Researcher: The target is an antitoxin SocA-like Panacea domain-containing protein from Rhodobacterales.

Target sequence: MSAQTIADDVLKLAKRRRLALTPMQLMKLVYIAYGWHLAMQGSKLFNERIEAWKYGPVIPDLYQATKHFGGSAIPAHLIANAPTSHPELEAFLDSIVENYGKYSGVALSNLTHRAGTPWHRVYRPNVLNIEIPDEFIREHYQQGLDARRATAAAN

Starting minibinder sequence: MSEDEKKKRLLKFLQKKLDYNYNFLMAELDLSEEEKKEVEKLYKEKSAELSKKRDSSYEKVKEFSKDVMEAFEKFVRGEGRI

Co-folded model of the target and the binder:
Amino acid sequence: MSAQTIADDVLKLAKRRRLALTPMQLMKLVYIAYGWHLAMQGSKLFNERIEAWKYGPVIPDLYQATKHFGGSAIPAHLIANAPTSHPELEAFLDSIVENYGKYSGVALSNLTHRAGTPWHRVYRPNVLNIEIPDEFIREHYQQGLDARRATAAAN
Amino acid sequence: MSEDEKKKRLLKFLQKKLDYNYNFLMAELDLSEEEKKEVEKLYKEKSAELSKKRDSSYEKVKEFSKDVMEAFEKFVRGEGRI
Repeated sequence: MSAQTIADDVLKLAKRRRLALTPMQLMKLVYIAYGWHLAMQGSKLFNERIEAWKYGPVIPDLYQATKHFGGSAIPAHLIANAPTSHPELEAFLDSIVENYGKYSGVALSNLTHRAGTPWHRVYRPNVLNIEIPDEFIREHYQQGLDARRATAAAN
Repeated sequence: MSEDEKKKRLLKFLQKKLDYNYNFLMAELDLSEEEKKEVEKLYKEKSAELSKKRDSSYEKVKEFSKDVMEAFEKFVRGEGRI
């Protein structure tokens, strides 16, 4: 799957929930989905590069496809039209939208580039095209899963 | 696709929705310990109810699906949760 087909699925699911997404919101939701999928399933959701930019993680191919909307909402079917229908992926992406889709682009940006994040570990001012390693992304989201297991065990 | 196949797909989808919502909410650092206990209880209750729906008709599973899709909505909040 490509990052743009994942983004198109996210837009469709957001529209079903009456959420209009800006390019910044969409970018961060797709990144967050990638991180959770990598930790939970052990495989990449897509193969496109993820880079550390000034305001957080960016998928450059998706940025190019969405940048002309600026701060405005993106139509649900602009990027790609024929996503693969898969029950596991639909439930996963719908849950991403449900749990993260009501946050502003600024809040999602802060979540993904604050201290302790994969972005923060690699970002350097004025250095272009810094890739965020999958290992750092997996470690970060695996820590979230480990915290969940600790809470379940205490109950 | 038969109604039995539609039912099996819907049941699988709904259980995965419960699992993912549980995982994402429990990883959320802003939830209080009381809220985490409530999420755990809700997850267990809805999973048990869903398991019993395996013997129900497709129409009864569809009626229950709204309950699953809405189960965790009250815990999702704006800027204060992340």

Modeller: All structures and binding effects here are computed predictions, not measurements.

Researcher: Does Glu79Arg give the binder better predicted affinity than the starting design has?

Modeller: No, poorer. This binder loop position only grazes target Tyr103 with either side chain, so its contacts don't explain the cost of reversing the charge.

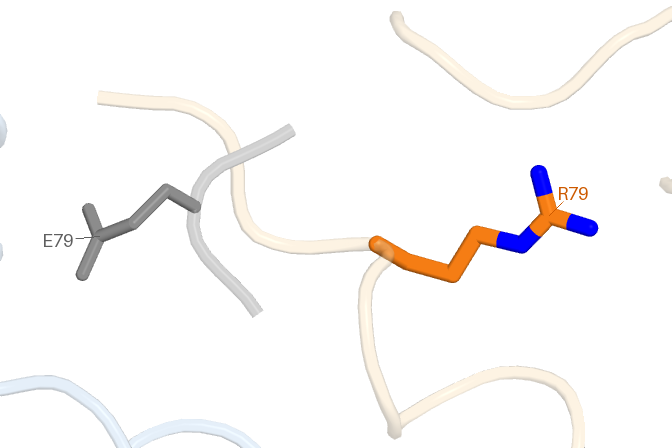
Glu79Arg with the binders superimposed, old side chain gray and new orange; target residues, blue in these close-ups, are too distant to appear. Throughout, dashed lines are the polar contacts of just the one model drawn; a bond that most other predictions lack is treated as absent in the text.

Researcher: In the model, does Val68Ile tighten or loosen the complex?

Modeller: It loosens it. Neither residue, in the binder's third helix, keeps contact with the target, so the interface offers no explanation.

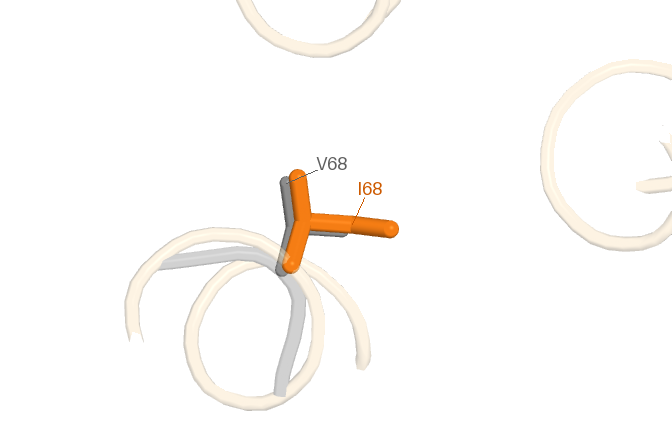
Val68Ile, with no target residue close enough to draw.

Researcher: Does predicted binding get worse or better with Leu29Tyr?

Modeller: Better, and this mutant becomes the running best. Leucine in this binder loop has no lasting target contact, whereas tyrosine rests against target Asn99 and hydrogen-bonds to it. A ring with a polar tip probably suits that amide. Elsewhere, binder Val76 gains contacts with target Glu98 and Lys102, while binder Arg81 leaves target Tyr103.

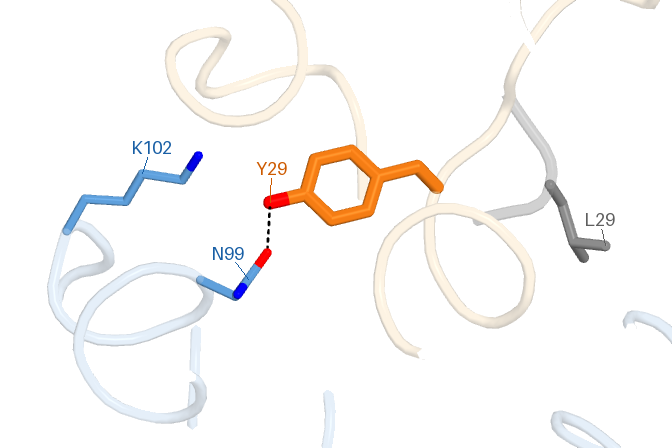
Leu29Tyr, binders superimposed, with target Asn99 and Lys102.

Researcher: Does Asn21Leu improve or worsen predicted binding?

Modeller: It worsens it greatly. Asn21, in the binder's first helix, hydrogen-bonds to target Ser95, Glu98 and Asn99. Leucine is similar in size but cannot make those bonds, which may be why the mutant has no reliable placement on the target.

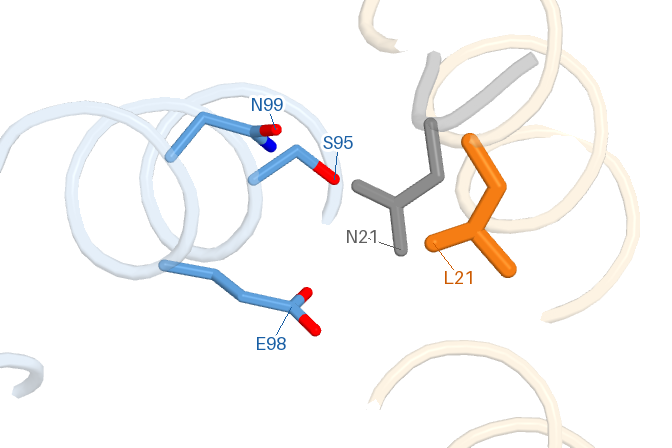
Asn21Leu laid onto the earlier pose, with target Ser95, Glu98 and Asn99.

Researcher: How would you sort Lys16Met: stronger binder, weaker binder or no change?

Modeller: A much weaker binder, by prediction. Lys16 in the first helix lies against target Glu88 and forms a salt bridge with it. Methionine only brushes target Glu88 and Ala91, so losing both charge and packing is a plausible cause.

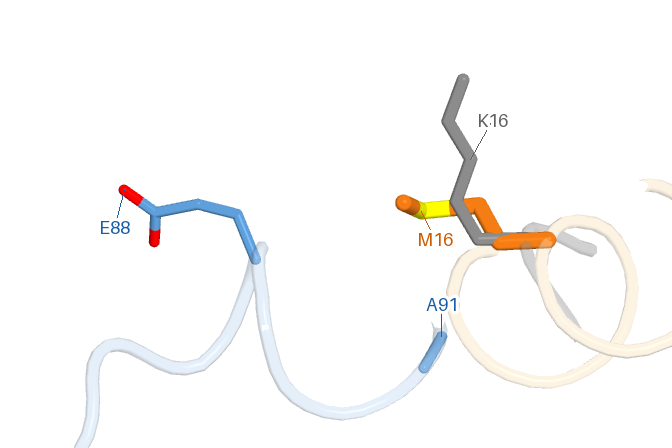
Lys16Met with target Glu88 and Ala91.

Researcher: In what direction, if any, would Glu28Arg move predicted binding?

Modeller: Sharply downward. Glu28, at the end of the first helix, sits against target Tyr100 and hydrogen-bonds to it. With arginine, the model cannot settle on a pose. The longer, positive side chain probably cannot replace a carboxylate as the tyrosine's partner.

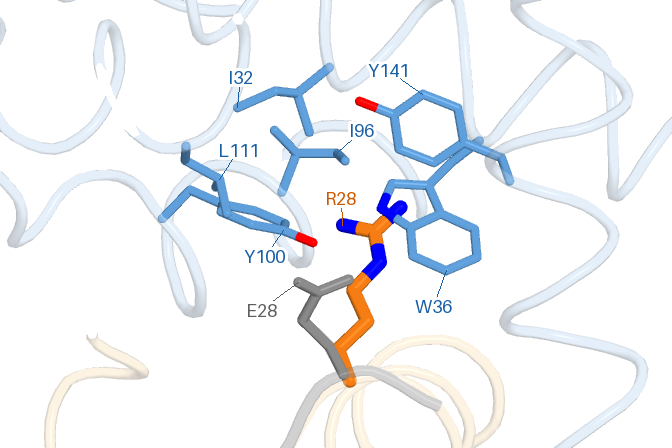
Glu28Arg laid onto the earlier pose, with target Trp36, Ile96 and Tyr100.

Researcher: Does Arg77Met give better predicted affinity than the running best has?

Modeller: No, poorer. Both side chains, in the third helix, just skim target Lys102, so removing a positive charge near that lysine brings no benefit. Binder Tyr29 shifts its hydrogen bond to the backbone of target Asn99, but the cause of the loss is unclear.

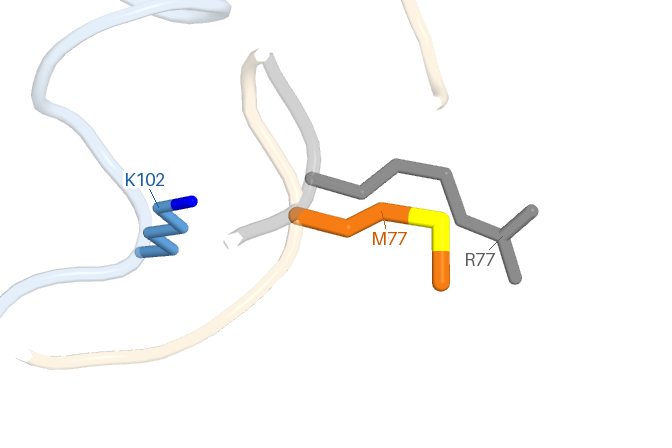
Arg77Met with target Lys102.

Researcher: Does Phe24Val tighten or loosen the modelled complex?

Modeller: It loosens it. Phe24 reaches from the first helix into a largely hydrophobic patch of target Trp36, Met40, Phe92, Ser95, Ile96 and Asn99. Valine meets only target Asn99 and Tyr100, and seems too small to fill the space.

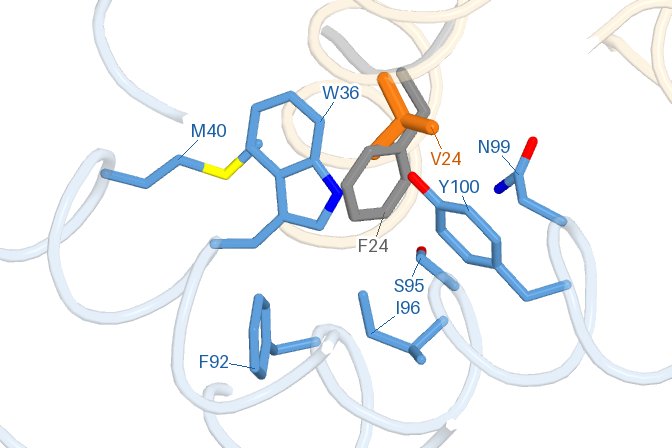
Phe24Val with target Trp36, Met40, Phe92, Ile96, Asn99 and Tyr100.

Researcher: Is binding expected to get worse or better with Lys17His?

Modeller: Much worse. Despite the like charge of nearby target Arg17, this first-helix lysine forms salt bridges with target Asp94 and Glu98, hydrogen-bonds to Ser95 and touches Ala91. The mutant has no dependable pose, probably because histidine is shorter and mostly uncharged.

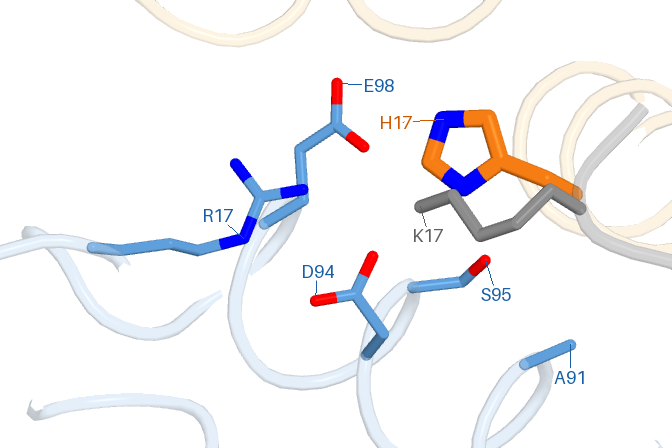
Lys17His with target Arg17, Ala91, Asp94, Ser95 and Glu98.

Researcher: Does Arg77Tyr improve or worsen binding in the model?

Modeller: It worsens it greatly. Where arginine only skims target Lys102, tyrosine leans on target Lys102 and Tyr103 and hydrogen-bonds to the backbone of Glu98. Those extra contacts look favorable and leave the result unexplained.

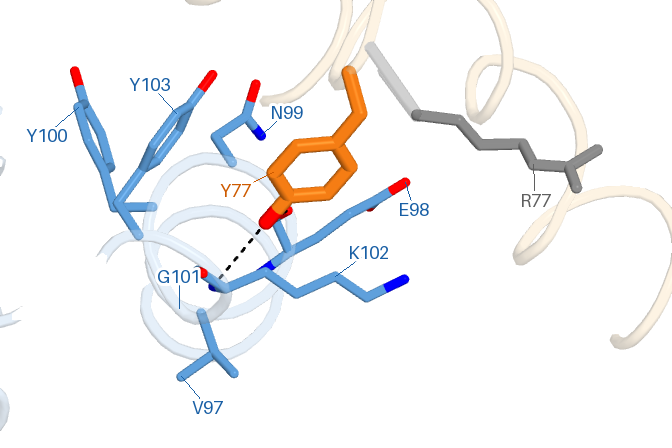
Arg77Tyr with target Glu98, Lys102 and Tyr103.

Researcher: Is Arg77Trp predicted to be a stronger binder, a weaker binder or no change?

Modeller: A weaker binder. Tryptophan gives up even the light touch on target Lys102. Methionine, tyrosine and tryptophan all lack arginine's charge, so that charge may help in a way the contacts don't show.

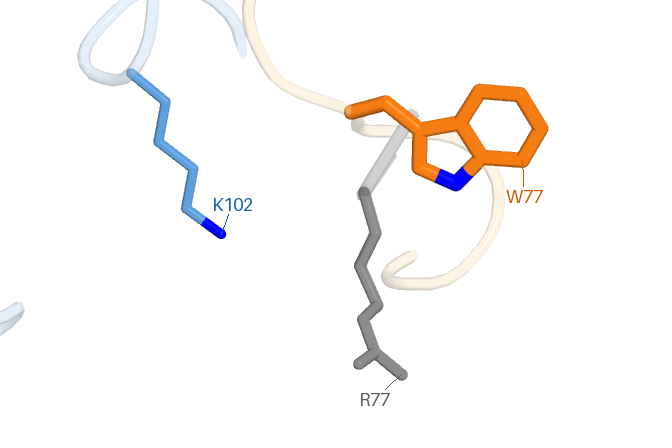
Arg77Trp with target Lys102.

Researcher: Which way, if any, would Lys36Arg move predicted binding?

Modeller: Downward. Both residues, in the binder's second helix, rest on target Thr151. Farther away, binder Lys16 loses its salt bridge to target Glu88, though the connection is uncertain.

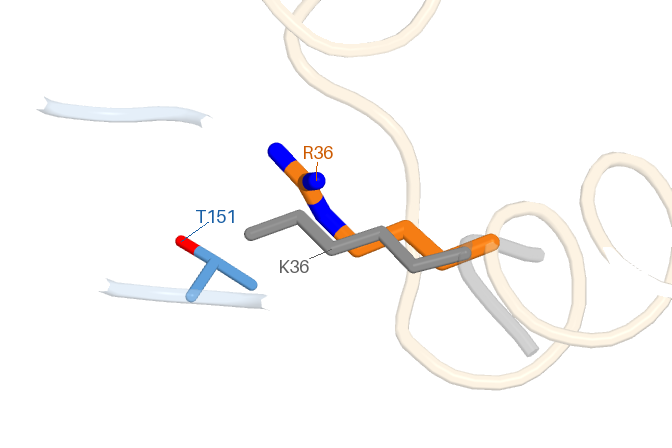
Lys36Arg with target Thr151.

Researcher: Does Tyr20Leu give better predicted affinity than the running best has?

Modeller: No, far poorer. Tyr20 in the first helix nestles against target Met40, Ala91 and Phe92 and hydrogen-bonds to Gln41. With leucine, the binder's placement becomes uncertain, suggesting that a hydrophobic side chain alone is not enough here.

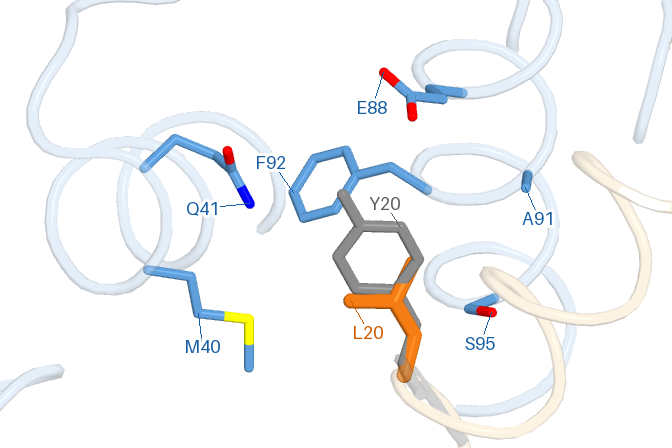
Tyr20Leu with target Met40, Gln41, Ala91 and Phe92.

Researcher: In the model, does Arg9Tyr tighten or loosen the complex?

Modeller: It tightens it, giving a new running best. Arg9, early in the first helix, touches only target Pro87. Tyrosine spreads across target Ser85, His86 and Pro87 and hydrogen-bonds to Glu90, and aromatic rings often sit well on proline. The gain comes despite binder Lys16 losing its salt bridge, so that bridge appears dispensable here.

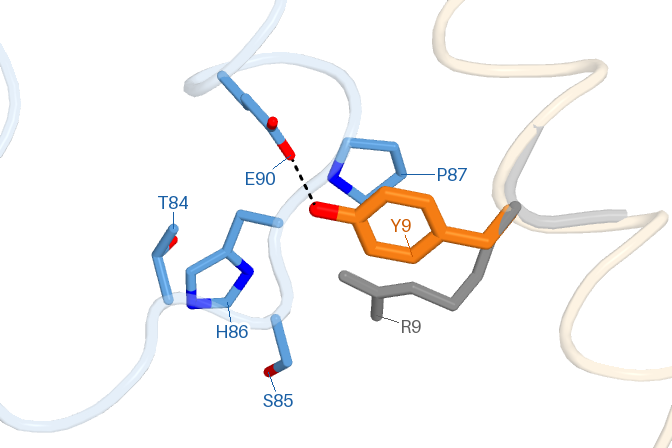
Arg9Tyr with target Ser85, His86, Pro87 and Glu90.

Researcher: Does predicted binding get worse or better with Val76Ile?

Modeller: Better, so it joins the running best. Both residues, in the third helix, press against target Glu98 and Asn99 and keep a backbone hydrogen bond with Lys102. The partners are unchanged, though the extra carbon may give a snugger fit. Binder Tyr20 also loses its hydrogen bond to target Gln41.

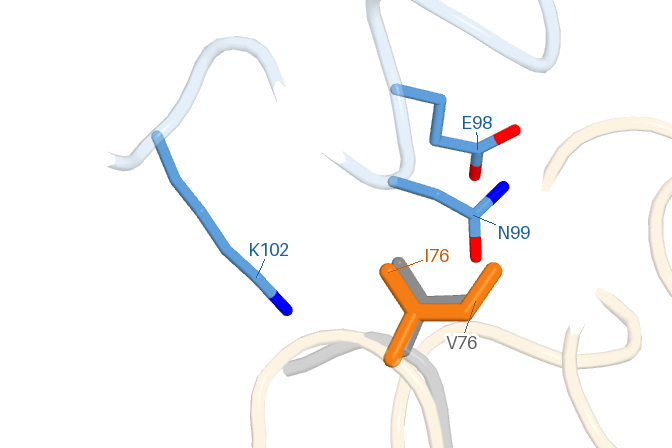
Val76Ile with target Glu98, Asn99 and Lys102.

Researcher: Does Tyr20Phe improve or worsen predicted binding?

Modeller: It worsens it greatly. Phenylalanine keeps the contacts with target Met40, Ala91 and Phe92 and also touches Gln41. Like leucine, it lacks the hydroxyl, which suggests that group matters. Yet the running best has no hydrogen bond from Tyr20 to lose, so the contacts don't account for the drop.

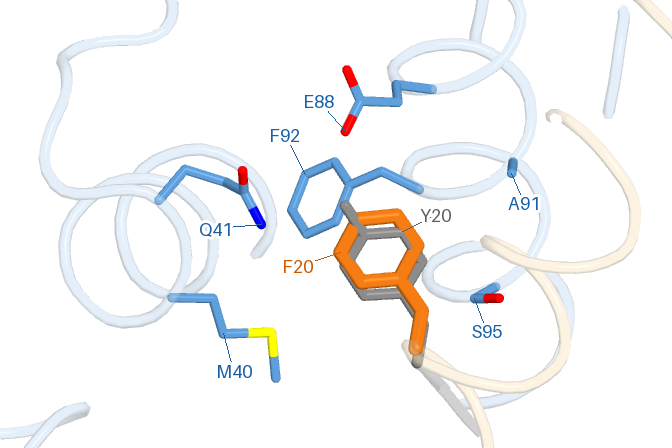
Tyr20Phe with target Met40, Gln41, Ala91 and Phe92.

Researcher: Where does the model put Ile82Leu: stronger binder, weaker binder or no change?

Modeller: Essentially no change, so isoleucine stays. At the binder's C-terminus, leucine keeps the packing against target Tyr100 and Tyr103 but loses Leu111. This patch seems to accept either hydrophobic shape.

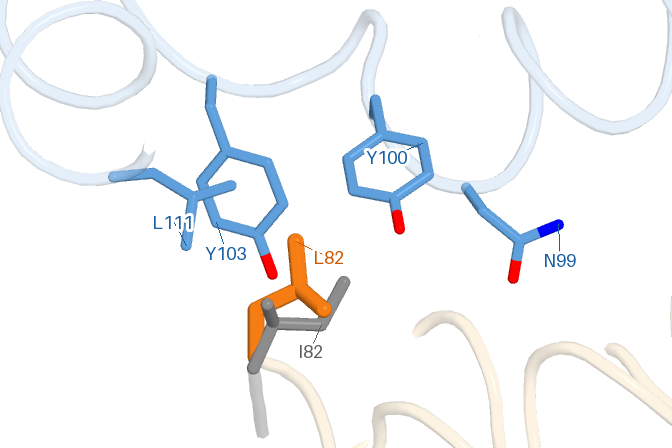
Ile82Leu with target Tyr100, Tyr103 and Leu111.

Researcher: In what direction, if any, would Asn23Ala move predicted binding?

Modeller: It stays about level, and asparagine is kept. Asn23 in the first helix contacts target Met40 and Arg148 and hydrogen-bonds to the arginine, while alanine hardly reaches either. That hydrogen bond apparently adds little, perhaps because water can take its place.

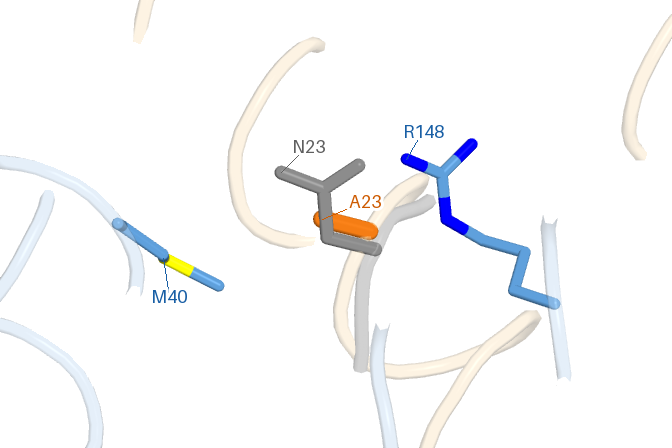
Asn23Ala with target Met40 and Arg148.

Researcher: Does Phe13Trp give better predicted affinity than the running best has?

Modeller: No, poorer. Phe13 in the first helix lies on target Glu90 and Ala91. Tryptophan keeps both and adds Pro87, but binder Tyr9 loses contact with target His86. The larger ring may crowd its neighbor one helical turn away.

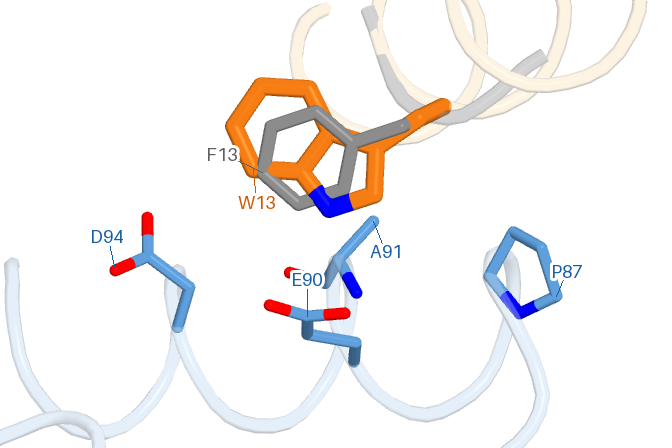
Phe13Trp with target Pro87, Glu90, Ala91 and Asp94.

Researcher: Which design is best overall?

Modeller: The one carrying Arg9Tyr, Leu29Tyr and Val76Ile. It is predicted to bind far better than the start, with a confidently modelled interface.

Final sequence: MSEDEKKKYLLKFLQKKLDYNYNFLMAEYDLSEEEKKEVEKLYKEKSAELSKKRDSSYEKVKEFSKDVMEAFEKFIRGEGRI

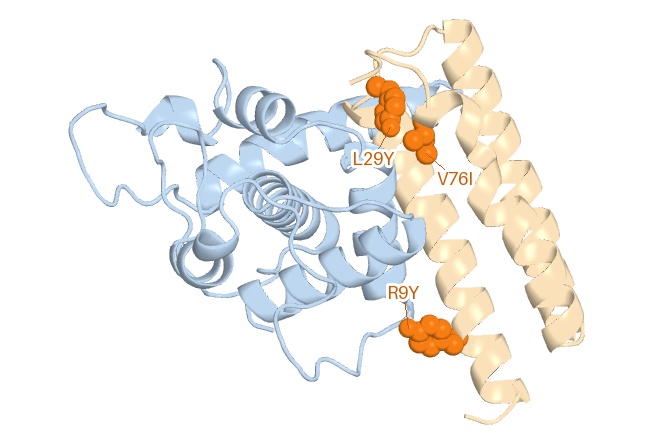
The final complex, with the target pale blue, the binder pale orange and the substituted side chains as orange spheres.

Researcher: What does this target want from a binder?

Modeller: The predictions favor a first helix that matches both polar and hydrophobic patches. On the polar side, they favor binder Lys17 for target Asp94 and Glu98, binder Asn21 for target Ser95, Glu98 and Asn99, and binder Glu28 for target Tyr100. Binder Lys16 belongs beside target Glu88, even without a steady salt bridge. Around target Met40 and Phe92, they favor a large ring at binder position 24 and specifically tyrosine at 20.

Toward the edges, the predicted gains come from binder Tyr9 over target Pro87, and binder Tyr29 and Ile76 against target Asn99. Binder positions 23 and 82 tolerate the substitutions tried.

The predictions argue against stripping those polar groups, shrinking Phe24, enlarging Phe13 or replacing Arg77 with an uncharged residue. Even conservative substitutions at binder Lys36 and Val68 fare worse, as does reversing the charge of Glu79, and extra contacts alone do not ensure tighter predicted binding.